An antibody loop meeting a helical protein can face two chemical demands at once. On this target, a PerC family transcriptional regulator from the Klebsiella/Raoultella group, small and branched hydrophobic side chains sat among arginines and acidic residues. A binder had to cover the greasy surface without stranding the charges beside it.

The target sequence: MSRSAKRPPLVAVTPAAMEIEQRAIARENKGQYRLAARLWLECMDAATGEVERARIAIRRDQCIGRGNRLRQGCYAGICATSGVIYD

The starting binder, a nanobody (VHH): QVQLVESGGRLVQTGGSLRLSCAASGDTFRILGMGWFRQAPGKEREFVAAITWINSRPYYADSVAGRFTISRDNAKNTVALQMNSLKPEDTAIYYCAAAVGLRTGAEFDYWGQGTQVTVSS

Backbone model:
Amino acid sequence: MSRSAKRPPLVAVTPAAMEIEQRAIARENKGQYRLAARLWLECMDAATGEVERARIAIRRDQCIGRGNRLRQGCYAGICATSGVIYD
Amino acid sequence: QVQLVESGGRLVQTGGSLRLSCAASGDTFRILGMGWFRQAPGKEREFVAAITWINSRPYYADSVAGRFTISRDNAKNTVALQMNSLKPEDTAIYYCAAAVGLRTGAEFDYWGQGTQVTVSS
């Protein structure tokens, strides 16, 4: 019996890059956005397709943005659009 | 939904310069990045350049690196492609594209109608 058609959002299609993507997503799920961003950079370097690398670069940009928002203390009702706050 | 409109394509001589522009409208807050693609007659569409939305980081195809510059006008949700040192091989229809959300695969999600660039000798 197969699962439904829904799949995880994957941007890489090069096999080596796909492995790194899974590790980057796992780090994001643990809230480890700085580590995930480094893995996304490695993912981009491993990818062979130019469009693939561009999509990975956009995905990494989103990861960095998520990390920045958490460090800016959005729980306190303050969400700046830029800047980094050391924890 | 996102709508993209390209402009600026025209005939130019080899060695010349040209600036393309792409204006985004609609649900533009969803945009995560924008880029340019091109398609010459009888060839597959190829990637030219992209720029990320949060950090405005540019990314170029090897064939245009050092000659083309992608930039973003934050005030107007507009992306530009400055094309210098143009060659006949750059002749193509240039398409603006936008990436939104977390999509699978290597494709961009929204596309413009295209603008023709012709580089003569």
């Amino acid at each position: 019996m197969s699962r439904s058609a829904k799949r995880p959002p994957l941007v890489a299609v090069t096999p080596a890059a796909m492995e790194i993507e899974q590790r980057a997503i796992a780090r994001e799920n643990k809230g480890q956005y700085r580590l995930a961003a480094r893995l996304w950079l490695e993912c981009m370097d491993a990818a062979t397709g130019e469009v693939e690398r561009a999509r990975i670069a956009i995905r990494r940009d989103q990861c960095i943005g998520r990390g920045n928002r958490l460090r800016q203390g959005c729980y306190a009702g303050i969400c700046a659009t830029s800047g980094v706050i050391y924890d | 939904q996102v709508q993209l409109v390209e402009s600026g394509g025209r005939l130019v001589q080899t060695g010349g310069s040209l600036r393309l522009s792409c204006a985004a409208s609609g649900d533009t807050f969803r945009i995560l990045g924008m880029g340019w693609f091109r398609q010459a007659p009888g060839k597959e569409r190829e990637f030219v350049a992209a720029i990320t939305w949060i950090n405005s980081r540019p990314y170029y195809a090897d064939s245009v690196a050092g000659r083309f510059t992608i930039s973003r006008d934050n005030a107007k949700n507009t992306v530009a492609l400055q094309m210098n040192s143009l060659k006949p091989e750059d002749t193509a229809i240039y398409y603006c594209a936008a990436a939104v959300g977390l999509r699978t695969g290597a494709e961009f999600d929204y596309w413009g109608q295209g603008t023709q660039v012709t580089v003569s000798s």

Residues are numbered sequentially along each chain, without an antibody numbering scheme. All structures and binding effects here were computational predictions, and none was measured. Each step was built on, and compared with, the best design so far, called the parent sequence.

## Step 1: Y59F

The binder's Y59, in CDR2, packed against target M44. With Y59F, the prediction was a much worse binder, and no reliable pose emerged. The edit removed only a hydroxyl, so that group may have mattered, although the starting contacts showed no hydrogen bond to explain why.

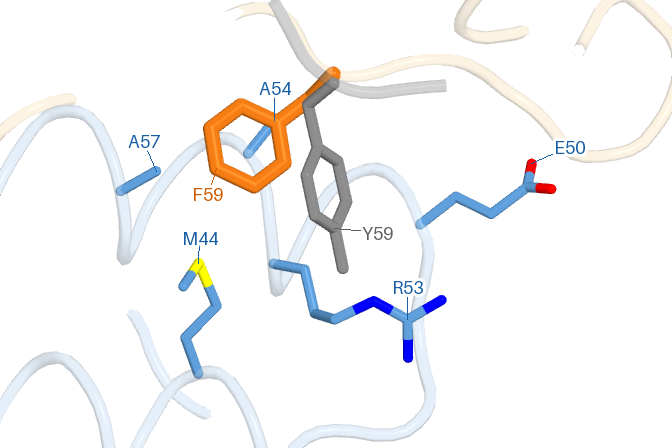
Y59F near target M44, A54 and A57, with the old side chain in gray, the new one in orange and target residues in blue. These views use one predicted model apiece and draw its polar contacts as dashes; the description keeps to bonds found in a majority of the models.

## Step 2: F108I

In CDR3, F108 lay against target V51 and I58. Modelling F108I suggested that it hurt binding badly, leaving the complex without a dependable arrangement. Isoleucine is still hydrophobic, but its shorter, branched shape probably could not replace a flat ring across this patch.

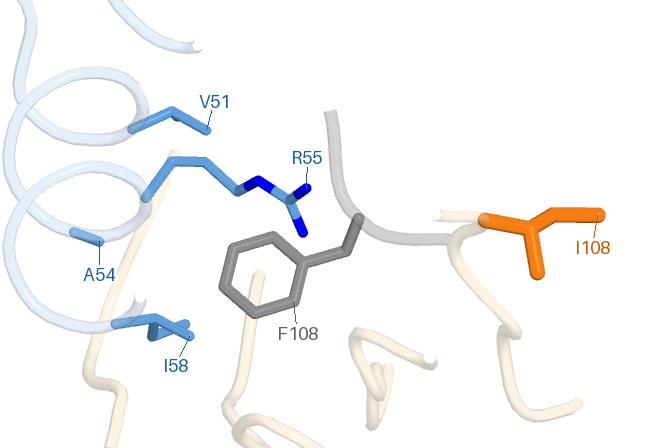
F108I laid onto the parent's pose, with target V51, A54, R55 and I58.

## Step 3: R57S/F108L

This step changed F108 again, along with CDR2's R57, which sat near the like charge of target R60. Predicted binding after R57S/F108L was sharply reduced, with no trustworthy pose. Any relief of charge repulsion was evidently not enough. Losing the ring was a plausible cause given step 2, but the edits were not separated.

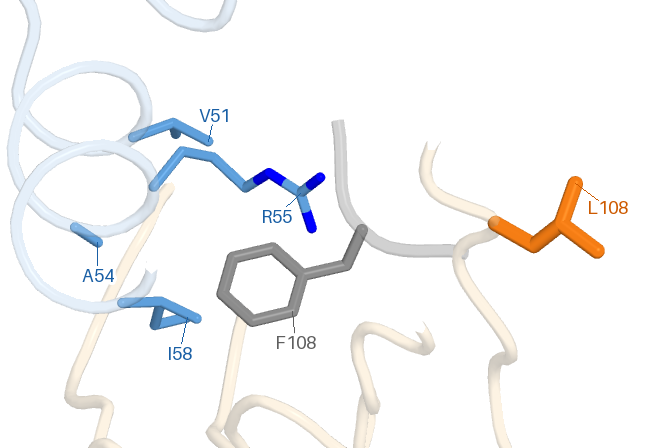
F108L laid onto the parent's pose, beside target V51, A54, R55 and I58.

## Step 4: G33N

The binder's G33, in CDR1, only grazed target I58. The computed verdict on G33N was a severely impaired binder, which found no convincing placement. Glycine has no side chain, and there may have been no room for one here.

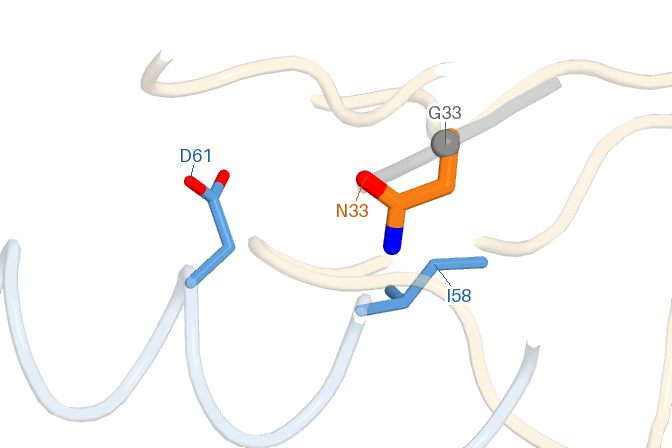
G33N laid onto the parent's pose, near target I58 and D61.

## Step 5: G101M

Another glycine, G101 in CDR3, made slight contact with target R55. G101M was predicted to enhance engagement, and it became the parent sequence.

The methionine itself had no steady contact with the target. Elsewhere in the binder, L32 and A106 gained packing against target I58, and the A106 backbone hydrogen-bonded to target R55, while N55 lost its packing on target D61. The benefit was probably indirect, perhaps through a change in how CDR3 sat.

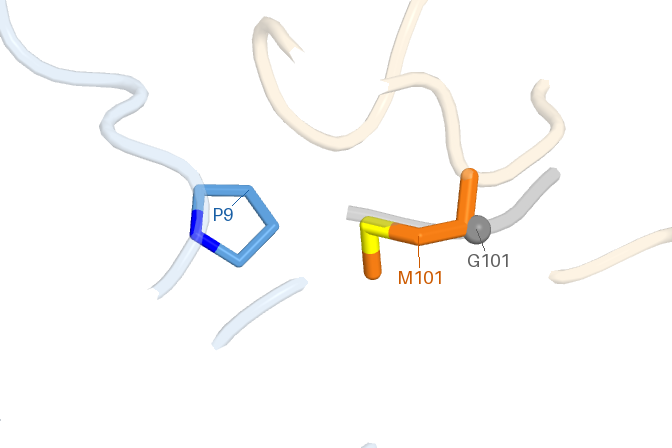
G101M, shown with target P9.

## Step 6: N55R

In CDR2, N55 hydrogen-bonded to target D61 through both backbone and side chain. N55R came out as a probably neutral change in the prediction, so the parent sequence stayed.

The arginine kept the backbone bond, formed a salt bridge with target D61 and packed on D61 and I64, but it also approached the positive R60. Binder L102 gained contact with target R59, while L32 and A106 left target I58 and E107 lost its salt bridge to the target's R55. Gains and losses seemed to cancel.

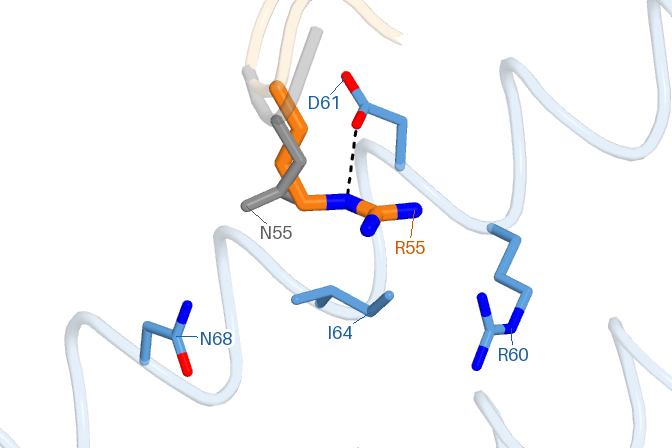
N55R among target R60, D61, I64 and N68.

## Step 7: Y59F/G105Q

Binder Y59 now packed on target M44 and A57, and CDR3's G105 brushed target L10 and V11. In the model, Y59F/G105Q hurt binding greatly.

F59 kept its partners and added target A54, while Q105 packed on L10. Among other rearrangements, binder W53 lost its backbone bond to target D61, and I54 lost contact with target G65. A loosened CDR2 might explain the drop. Y59F had already fared poorly alone, so the glutamine's share was unclear.

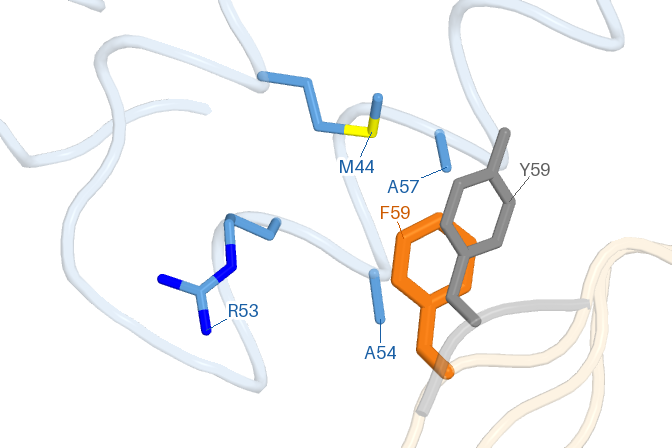
Y59F beside target M44, R53, A54 and A57.

## Step 8: G105A

Here G105, lightly touching target L10 and V11, was changed alone. Computed binding after G105A was essentially unchanged, and the edit was not kept. The alanine just reached target V11 and R55. Binder T104 gained a backbone bond to target R59, while L32 lost its packing on I58. A methyl group apparently fitted but added little.

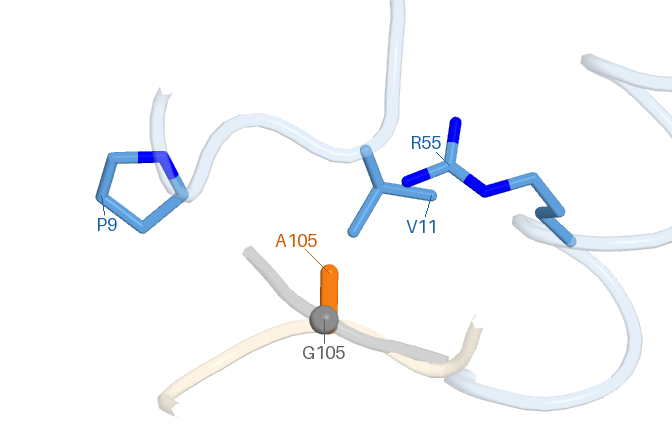
G105A with target P9, V11 and R55, the parent laid onto the new pose.

## Step 9: G33A

This step returned to the binder's G33, at the edge of target I58. The predicted verdict on G33A was a greatly impaired binder with no reliable pose. Since even a methyl was costly, asparagine's polarity could hardly be the whole story in step 4. Tight space, or a backbone shape that favors glycine, would fit both results.

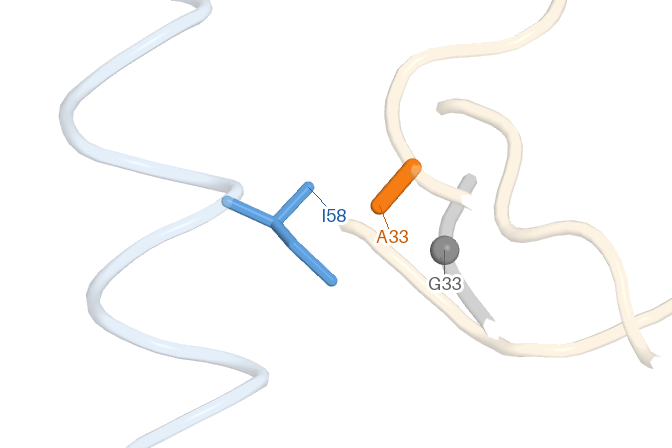
G33A next to target I58.

## Step 10: L32Y/N55S

CDR1's L32 packed on target I58 and Q62, while binder N55 made its hydrogen bonds to D61. With L32Y/N55S, the model expected weaker engagement.

The serine kept both kinds of bond, but the tyrosine held only Q62, and the pose shifted. Binder T52 lost its hydrogen bond to target D61, I54 left G65 and A106 left I58, despite new packing by binder F47 and L102. The bulky ring may have displaced the binder, though neither edit was tested alone.

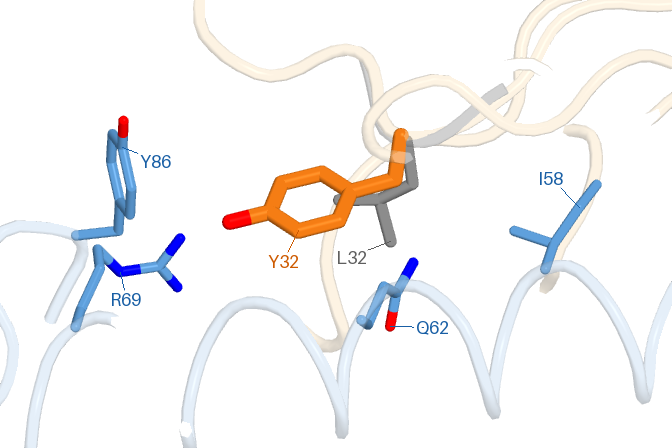
L32Y with target I58, Q62, R69 and Y86, the parent laid onto the new pose.

## Step 11: G33I

G33I placed a branched hydrophobic side chain where the binder's glycine skimmed target I58. The prediction was a far worse binder, again without a credible pose. Polar, small and greasy replacements had now fared alike, suggesting that this position needed glycine itself.

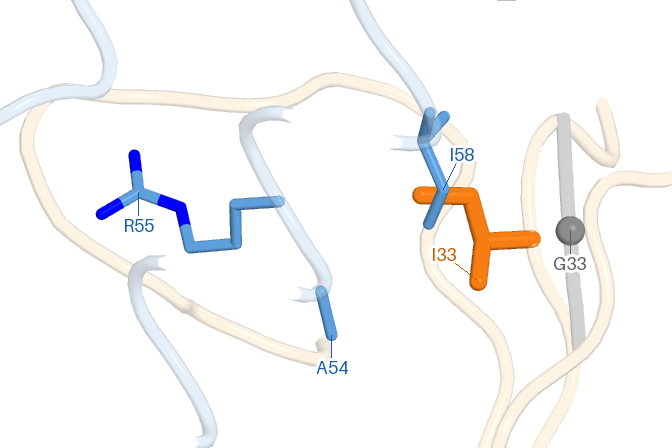
G33I laid onto the parent's pose, near target A54, R55 and I58.

## Step 12: T104G

In CDR3, T104 hydrogen-bonded through its backbone to target R55. T104G helped binding in the model and was carried forward.

The glycine backbone bonded to target R59 instead. Binder A99 gained packing on target I58, M101 reached Q62, and F47 replaced F37 against target V51. The R59 bond had also appeared in step 8 without a net benefit, so it was unlikely to be the whole reason. Glycine's flexibility may have let the loop settle more closely.

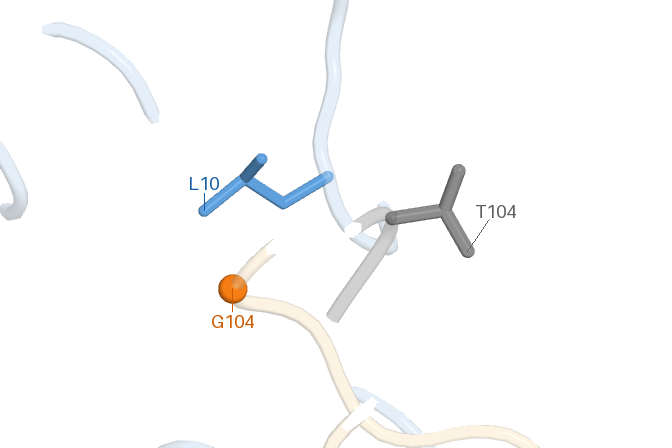
T104G near target L10, the parent laid onto the new pose.

## Step 13: R103K/G105L

Both CDR3 residues made only light contacts, R103 with target L10 and G105 with L10, V11 and R59. Predicted binding after R103K/G105L fell steeply.

K103 had no stable target contact, L105 made a backbone bond to target R55, and the pose moved. The packing gained in step 12 by binder F47, A99 and M101 disappeared, although F37 returned to target V51. The leucine may have been too large, but the lysine could have contributed.

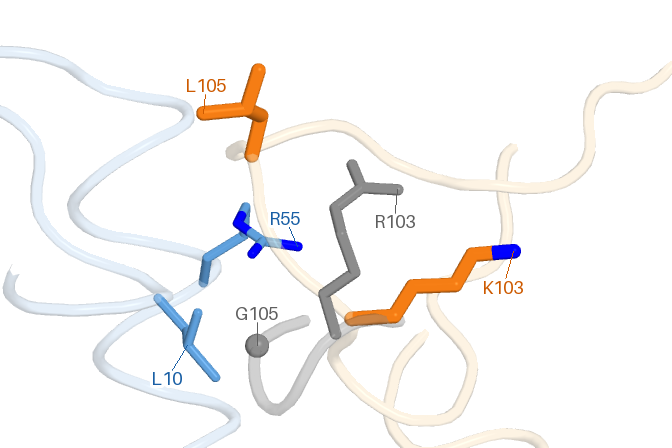
R103K/G105L with target L10 and R55, the parent laid onto the new pose.

## Step 14: M101S/G105I

Binder M101 rested on target Q62, and G105 still skirted L10, V11 and R59. The computed verdict on M101S/G105I was a heavily impaired binder.

Both new residues only grazed target R55. The shifted pose brought some new contacts, but broke the backbone bonds from binder W53 to target D61 and from binder D62 to target E50, and took L32 off I58. Every design with a large residue at 105 had fared badly, though always alongside another edit, here the loss of a helpful methionine.

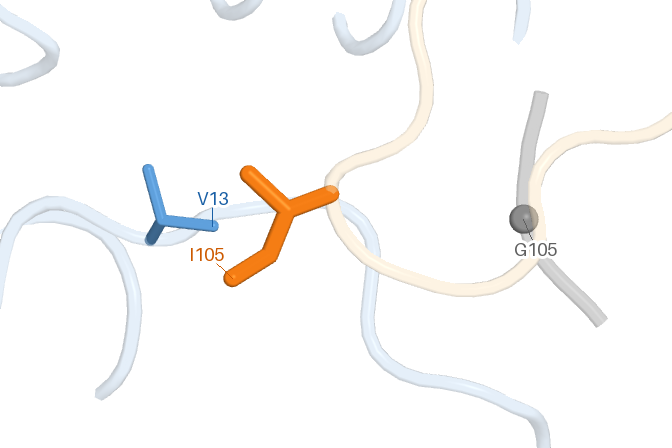
G105I near target V13, the parent laid onto the new pose.

## Step 15: N55A/A106V

Binder N55 still hydrogen-bonded to target D61, while CDR3's A106 packed on I58 and bonded through its backbone to target R55. N55A/A106V was predicted to strengthen engagement and became the new parent sequence.

V106 kept its backbone bond and packed on target V11, R55, I58 and R59. Binder A55 retained only the backbone bond to D61. Binder T52 lost its hydrogen bond to D61, L32 and A99 left I58, and F37 regained V51. Valine filling the space among hydrophobic residues and arginine stems was the likeliest explanation, although the edits were not separated.

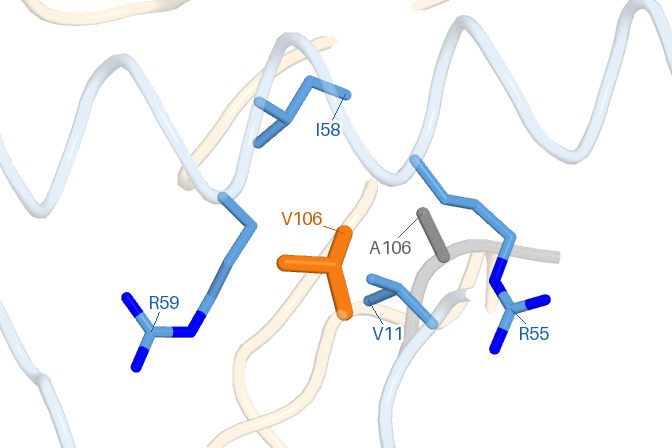
A106V among target V11, R55, I58 and R59.

## Step 16: R103M

The binder's R103 now packed against target D87. R103M was probably neutral by the model's estimate, and was not adopted. The methionine only brushed target L10, so neither the positive charge nor the D87 contact appeared essential.

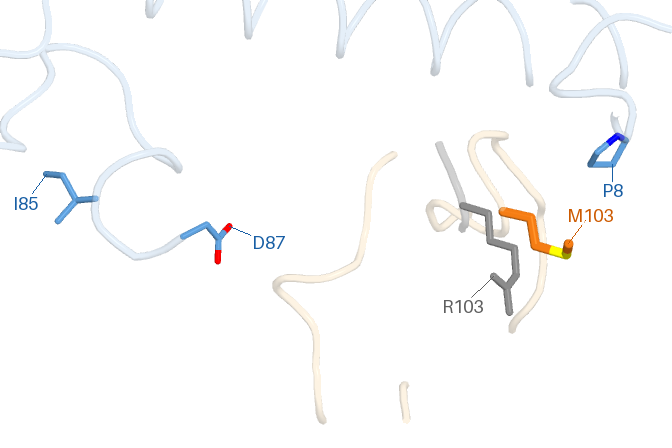
R103M with target P8, I85 and D87.

## Step 17: R103Y/F108Y

Binder R103 lay on target D87, and F108 packed against A54, R55 and I58. Modelling R103Y/F108Y indicated that it hurt binding severely.

Y103 found no lasting contact, and Y108 kept only a faint touch on the phenylalanine's partners. A hydroxyl may have been unwelcome in that largely nonpolar spot. Position 108 was the stronger suspect given step 2, though the tyrosine at 103 could not be cleared.

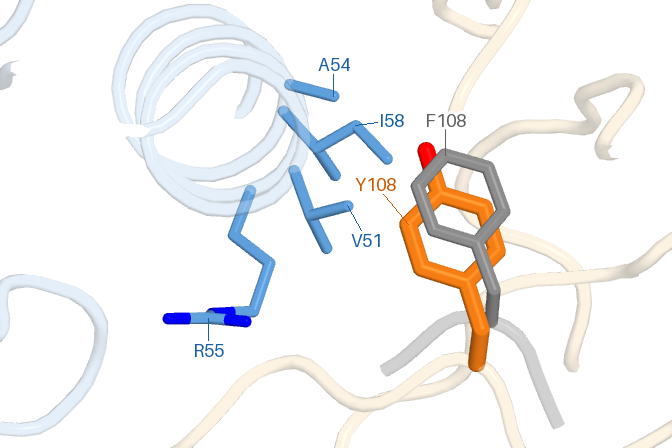
F108Y beside target V51, A54, R55 and I58.

## The resulting design

The best design came from step 15 and carried N55A/G101M/T104G/A106V. It was predicted to bind far better than the starting nanobody, with a confidently modelled interface.

Its sequence: QVQLVESGGRLVQTGGSLRLSCAASGDTFRILGMGWFRQAPGKEREFVAAITWIASRPYYADSVAGRFTISRDNAKNTVALQMNSLKPEDTAIYYCAAAVMLRGGVEFDYWGQGTQVTVSS

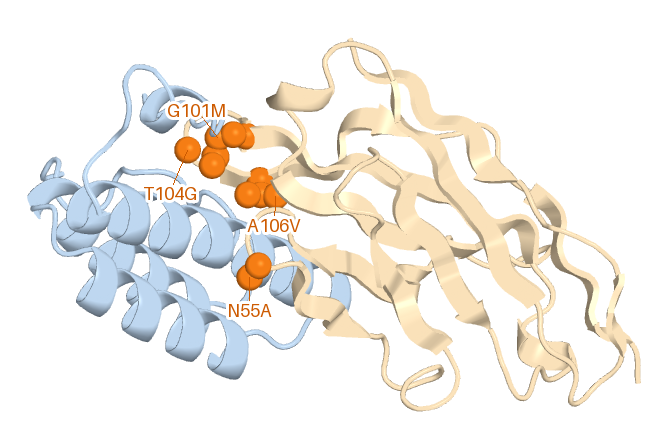
The final complex, with the target in pale blue, the binder in pale orange and the side chains changed from the start as orange spheres.

## What this target wants

The predictions favored close nonpolar packing along target V51, A54 and I58. The binder supplied it with framework F37 and F47, phenylalanine at 108 and a compact valine at 106, which also reached target V11 and the stems of R55 and R59. Tyrosine was preferred to phenylalanine at binder position 59, against target M44 and A57.

The target's charges were met largely by backbone. Binder residues 53 to 55 bonded to target D61, D62 to E50, G104 to R59 and V106 to R55, with a salt bridge from E107 to that same arginine. The side chain at binder position 55 could be as small as alanine, and an added salt bridge there brought no net predicted gain.

For the loops, the models favored glycine at 33 and 104, methionine at 101, and glycine or alanine at 105, with arginine or methionine acceptable at 103. They argued against any side chain at 33, against replacing F108 or Y59 even with close relatives and, less certainly, against bulk at 105 or a ring at 32.